The target is the ethyl tert-butyl ether degradation protein EthD: MASITILYPSGHDFDIKYYLQTHMPLVSASWKGEGLKSWEITQFAPGQIYQIQAILKFESLAAWEAASTGKNSETVFGDIPNFTTAKPVVIKGTIHGSENVV

The starting binder is an 89-residue minibinder: NNSSSMSDAELERLMERVVTLAERGASEEEILRVASREARRAGVSERAVRRLRKVTRAYIMGFDIFGGEGHERASAHALDRFIEIVRSQ

The predicted pose of the binder on its target:
Amino acid sequence: MASITILYPSGHDFDIKYYLQTHMPLVSASWKGEGLKSWEITQFAPGQIYQIQAILKFESLAAWEAASTGKNSETVFGDIPNFTTAKPVVIKGTIHGSENVV
Amino acid sequence: NNSSSMSDAELERLMERVVTLAERGASEEEILRVASREARRAGVSERAVRRLRKVTRAYIMGFDIFGGEGHERASAHALDRFIEIVRSQ
């Protein structure tokens, strides 16, 4: 299982309503057959260097690399201007553990 | 009809130019301007030029996000889209 962290810098317009109601469903539809397992969106508190975080869980880093450079990436990346002028930063890694403490 | 304004080989060379500009750190605006101008000079319709711009912008976004990693697969896909757009204009 891989975790993909996508960070949108502060200082740009960001339409979180469009992001949640249109973009993320588009991401789900585009990549569910390419290893995407789940996503979670965080809006950070004001005054920080990033404003929005997306966490995508993929079955593997290889699945993420294939999806993000594959045929559906045009659809996903082409939609970004519809909600933000920010250029996202992407950090990726392998999940080594998790627990729901309660 | 003039829908055959650019051959597959000419589109391949256009895509190679887009990739080269992205690798050299050219801005999105510069890359889009170059691609649009070449397509228009070759007689690509304005509707098809708008579609080519959308494909090029998506490619550049992916290139910028990943620092060029995986760009060969992404550029091959973008070229296939260029060919489809021009053939269907």

The site spans a mostly helical stretch of the target from W64 to P81, plus nearby P88, V90 and K92. It combines hydrophobic side chains, such as target W64, F77 and I80, with polar ones, such as target S68, T69 and E74. The binder faces it with helices 3 and 4 and the loop between them. All structures and binding outcomes here are computed, not measured.

Each design is built from and compared with the best so far, called the reference. Below, residues belong to the binder unless marked as the target's.

In the starting binder, K54 has no steady target contact, F66 rests against target W64, S68, F77 and V90, and R81 forms a salt bridge with target E74. Is K54D/F66R/R81E the better binder?

Prediction: No, it is comparable, and the reference stays. R66 hydrogen-bonds to the backbone of target S68, while E81 puts a negative charge beside target E74. A gain and a loss may be cancelling.

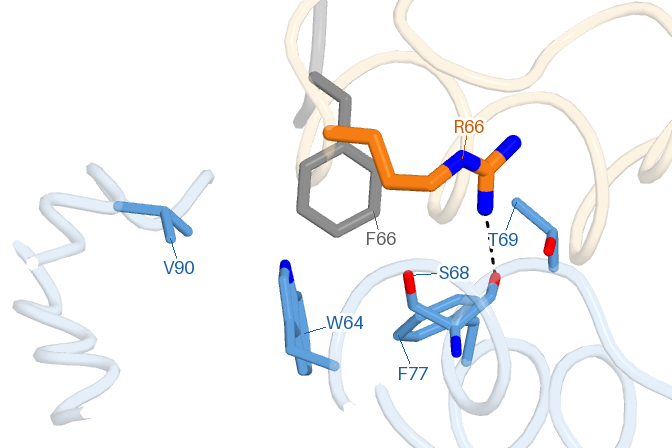
F66R, with the old side chain gray, the new one orange, and target W64, S68, T69, F77 and V90 blue. Here and below, any dashes link polar atoms that lie close in one sampled model; the discussion ignores those that don't recur across predictions.

H77, on helix 4, lies against target K71. Should H77R get priority when choosing binders to make?

Prediction: No, binding falls. The modelled pose is uncertain, but a positive arginine may be unwelcome beside that lysine.

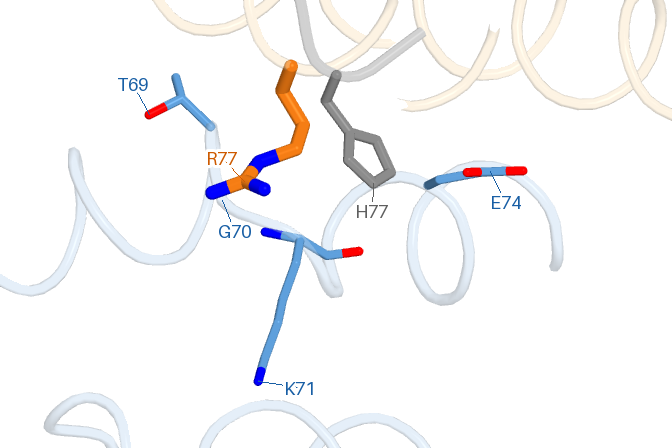
H77R with target T69, G70, K71 and E74.

D64, on helix 3, touches target K87 and shares a backbone hydrogen bond with it. Is the target bound less tightly after D64E?

Prediction: No, about equally tightly, and D64 stays. The longer glutamate trades the hydrogen bond for a salt bridge to the same lysine, apparently an even exchange.

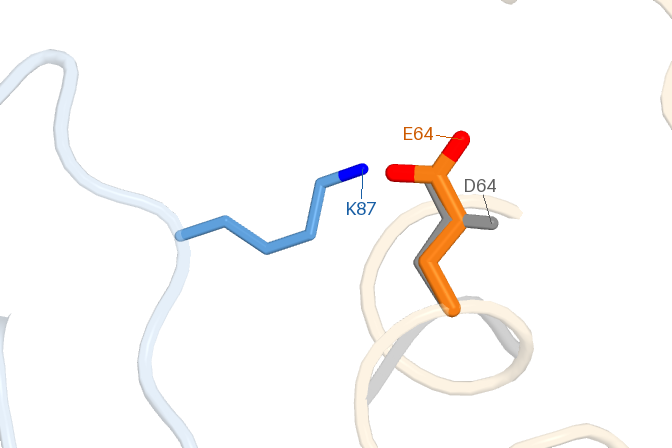
D64E with target K87.

R81, on helix 4, pairs with target E74. What happens to binding with R81E alone?

Prediction: It gets weaker. No reliable pose emerges, but turning attraction into repulsion is the likely cost, which the accompanying changes may have offset in the first design.

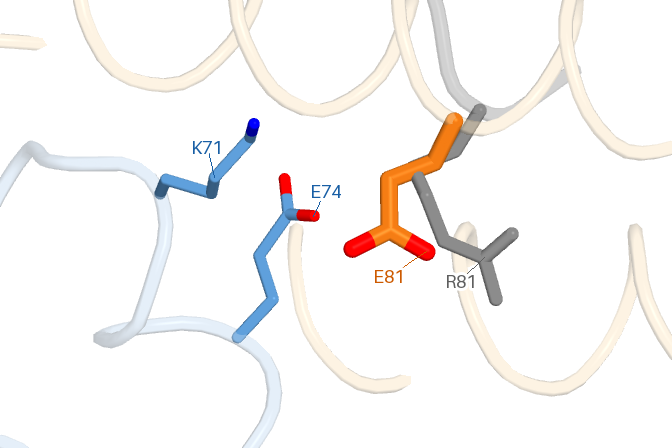
R81E with target K71 and E74.

G70, in the loop, only grazes target T69. Is binding better after G70V, or not?

Prediction: Far better, and this becomes the reference. The valine has no steady target contact itself, but its neighbours shift. F66 and H71 now meet target T69 and R73 meets target A66, while F66 leaves target W64 and V90 and D64 stops resting on target K87. Replacing flexible glycine may reshape the loop and reseat the binder.

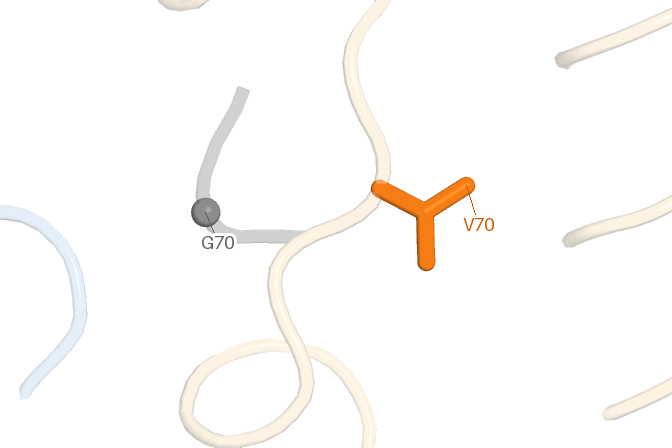
G70V, with the old binder laid onto the new pose and no target residue close enough to draw.

In this reference, H77 touches target K71 and hydrogen-bonds to target E74. How does H77Y fare?

Prediction: It fares far worse. With no dependable pose, one can only suggest that the larger ring fits this arrangement poorly or sacrifices the hydrogen bond.

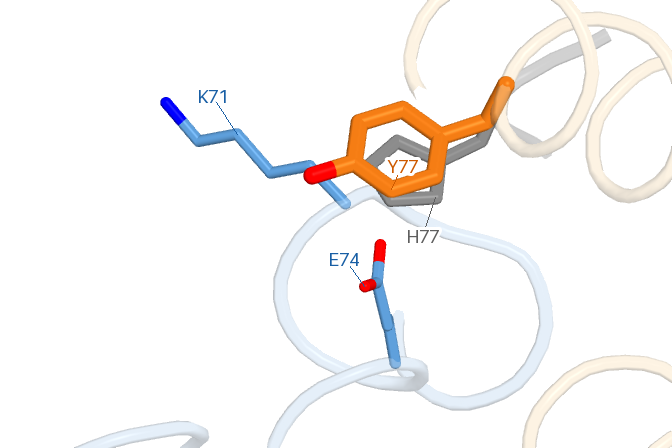
H77Y with target K71 and E74.

A74, on helix 4, makes only glancing contact with target T69. Is A74Q the better binder?

Prediction: No, it is worse. Glutamine reaches target T69, and R57 and H77 gain contacts with target P81 and E74 respectively, but R73 loses target A66. The extra bulk may displace helix 4, so added contacts need not mean a better fit.

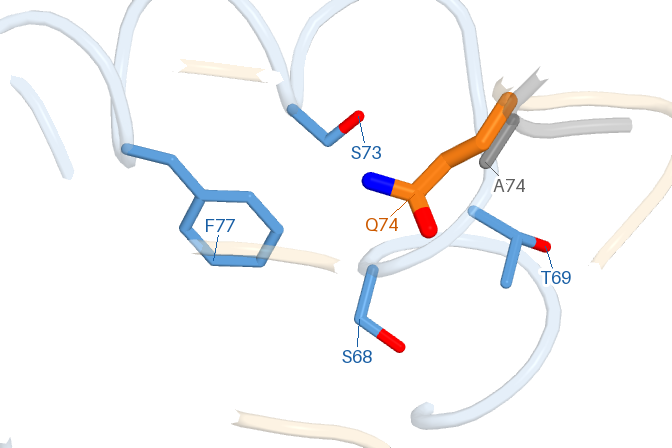
A74Q with target S68, T69, S73 and F77.

A58 sits against target E74, R73 against target A66 and T69, and R81 pairs with target E74. Does A58T/R73D/R81E deserve priority?

Prediction: No, binding falls sharply, and the pose is unresolved. R81E is already unfavourable alone, and the shares of the other two changes cannot be separated.

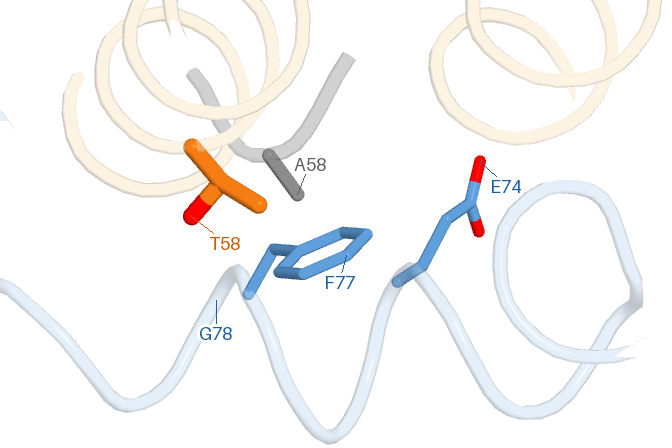
A58T with target E74, F77 and G78.

D80, on helix 4, has no lasting contact with the target. Is the target held less tightly after D80E?

Prediction: No, about as tightly, and D80 stays. Glutamate keeps the charge and also finds no partner, which probably explains the indifference.

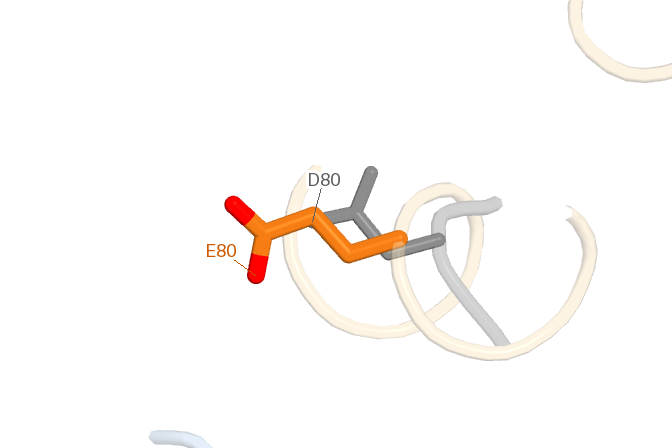
D80E, with no target residue close enough to draw.

R73, on helix 4, lies along target A66 and T69. What happens to binding with R73Y?

Prediction: It gets much weaker. The binder cannot be placed with confidence; perhaps a rigid ring cannot follow this surface as flexible arginine does.

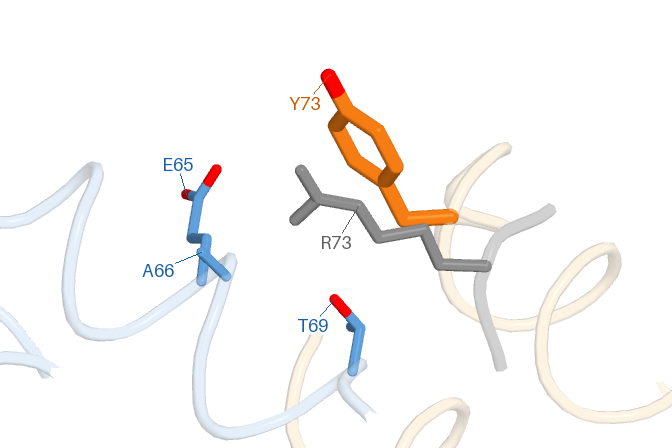
R73Y with target E65, A66 and T69.

F66, on helix 3, now touches target S68, T69 and F77. Is binding better after F66R alone?

Prediction: Better, yes, and F66R joins G70V in the reference. Arginine gives up target F77 but stays against target S68 and T69, hydrogen-bonding to the serine's backbone. I65 gains target W64, and D64 regains target K87. A long hydrogen-bond donor seems to suit this polar edge of the hydrophobic patch.

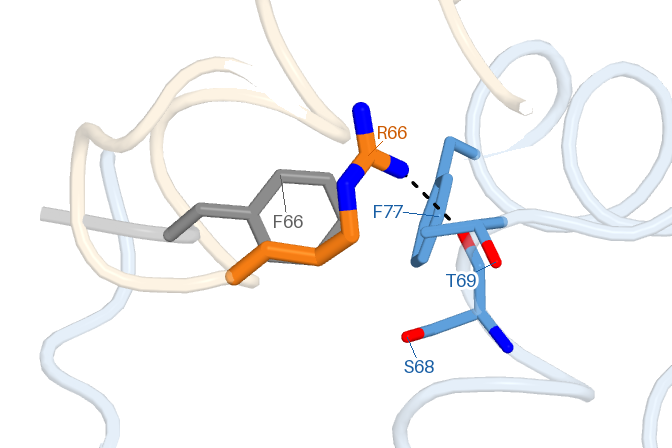
F66R with target S68, T69 and F77.

A58, on helix 3, sets its methyl group against target E74. How does A58E compare with the reference?

Prediction: It fares far worse. There is no trustworthy pose, but a larger, negative side chain would plausibly both crowd and repel the target's glutamate.

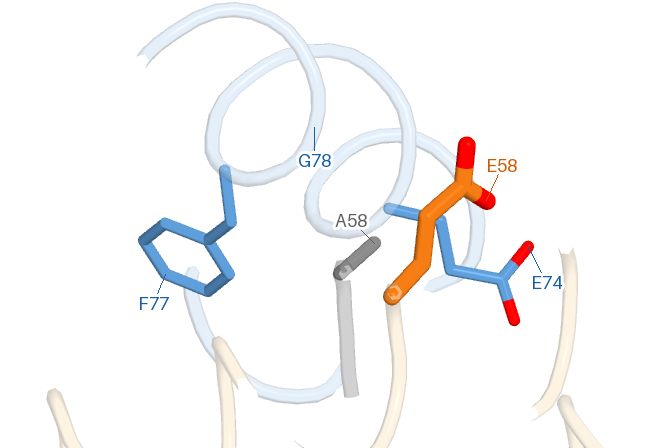
A58E with target E74, F77 and G78.

V55, one helical turn away, also leans on target E74. Is V55N the better binder?

Prediction: No, it is far worse. Asparagine hardly reaches target E74, while M61 loses target P81 and R73 no longer rests on target T69. Valine's branched, nonpolar shape may help seat both helices.

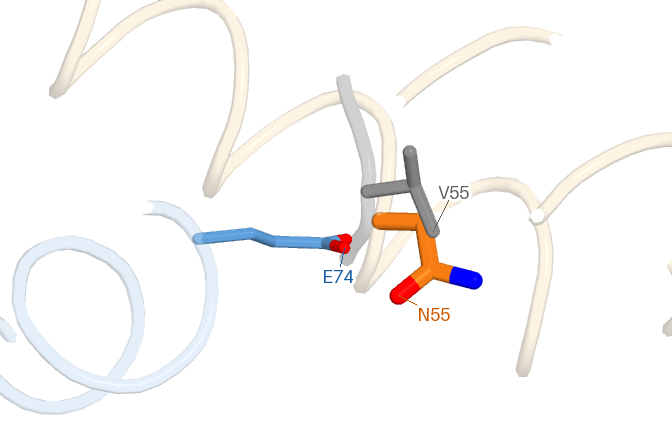
V55N with target E74.

H77 still touches target K71 and hydrogen-bonds to target E74. Should H77Y get priority on the current reference?

Prediction: Yes, binding rises, and the change is kept. Tyrosine loses the hydrogen bond but lies against target G70 and K71, where the glycine may leave room for a flat ring. This design differs from the earlier, far worse H77Y design only by F66R, so the ring's value appears to depend on position 66.

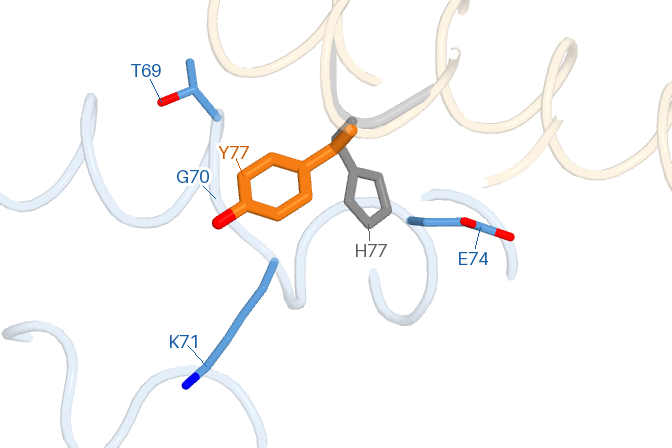
H77Y with target T69, G70, K71 and E74.

R66 bonds to the backbone of target S68, Y77 covers target G70 and K71, and R81 pairs with target E74. Is the target bound less tightly after R66S/Y77F/R81N?

Prediction: Yes, far less tightly, with no clear pose. Shortening both arginines probably removes their polar contacts, but the tyrosine hydroxyl goes too, so no single change can be blamed.

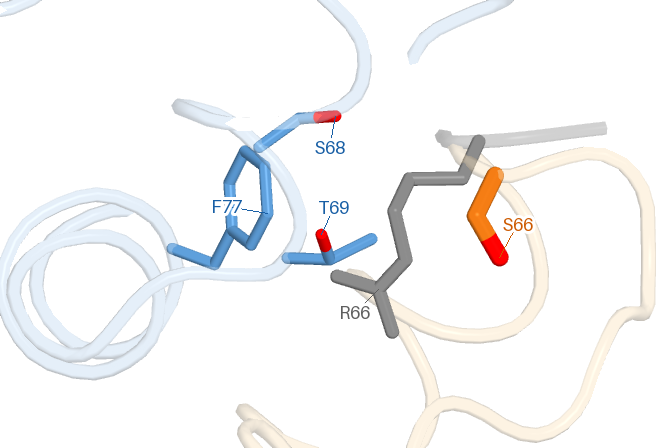
R66S with target S68, T69 and F77.

R50, on helix 3, has no steady partner on the target. What happens to binding with R50S?

Prediction: It is roughly unchanged, and R50 stays. Serine has no partner either, and although R73 stops resting on target T69, that seems to cost little here.

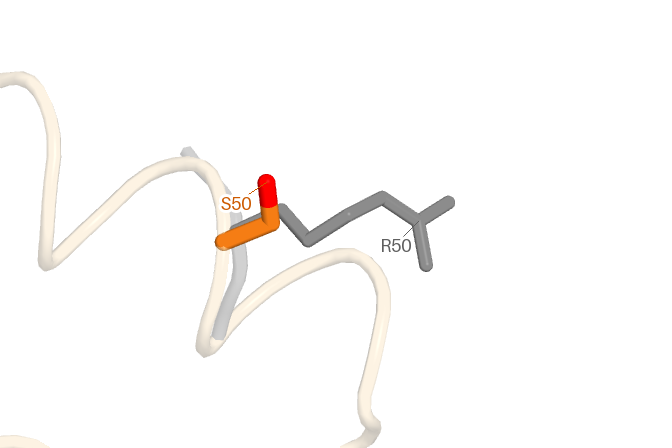
R50S, with no target residue close enough to draw.

E23 on helix 1, V70 in the loop and F82 on helix 4 all lack steady target contacts. Is binding better after E23R/V70G/F82Y, or not?

Prediction: Better, yes, and all three are kept. R23 and Y82 make no steady contact, and the restored glycine just brushes target T69. H71 leaves target E65 and T69, while E69 forms a salt bridge with target K92 but approaches the like charge of target E65. These contacts do not clearly explain the gain, and none of the changes is isolated.

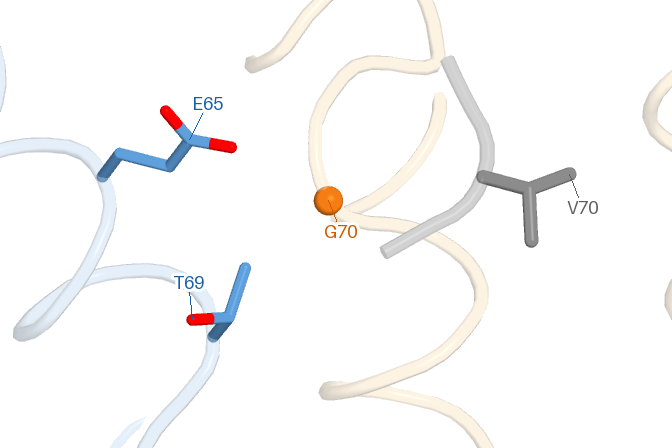
V70G with target E65 and T69, the old binder laid onto the new pose.

This last design, E23R/F66R/H77Y/F82Y relative to the start, is the best overall and is predicted to bind far better than the starting binder: NNSSSMSDAELERLMERVVTLARRGASEEEILRVASREARRAGVSERAVRRLRKVTRAYIMGFDIRGGEGHERASAYALDRYIEIVRSQ

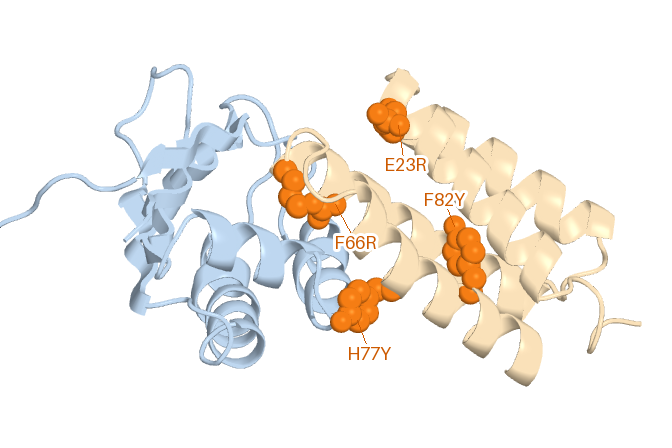
The final complex, with the target pale blue, the binder pale orange and side chains that differ from the start as orange spheres.

On helix 3, the predictions favour compact, nonpolar V55 and A58 against target E74. The best design also keeps hydrophobic M61 on target I80 and P81, and I65 on target W64, F77, P88 and V90, though neither position is varied. Arginine is favoured at 66 for the backbone of target S68, at 73 for target A66 and T69, and at 81 for target E74. Tyrosine at 77 is favoured over histidine with R66 present, but not with F66. The loop also depends on context, since valine at 70 helps the starting binder greatly, yet the best design has glycine.

The predictions argue against acidic residues facing target E74, at 58 or 81, and against asparagine at 55, tyrosine at 73, glutamine at 74 and arginine at 77.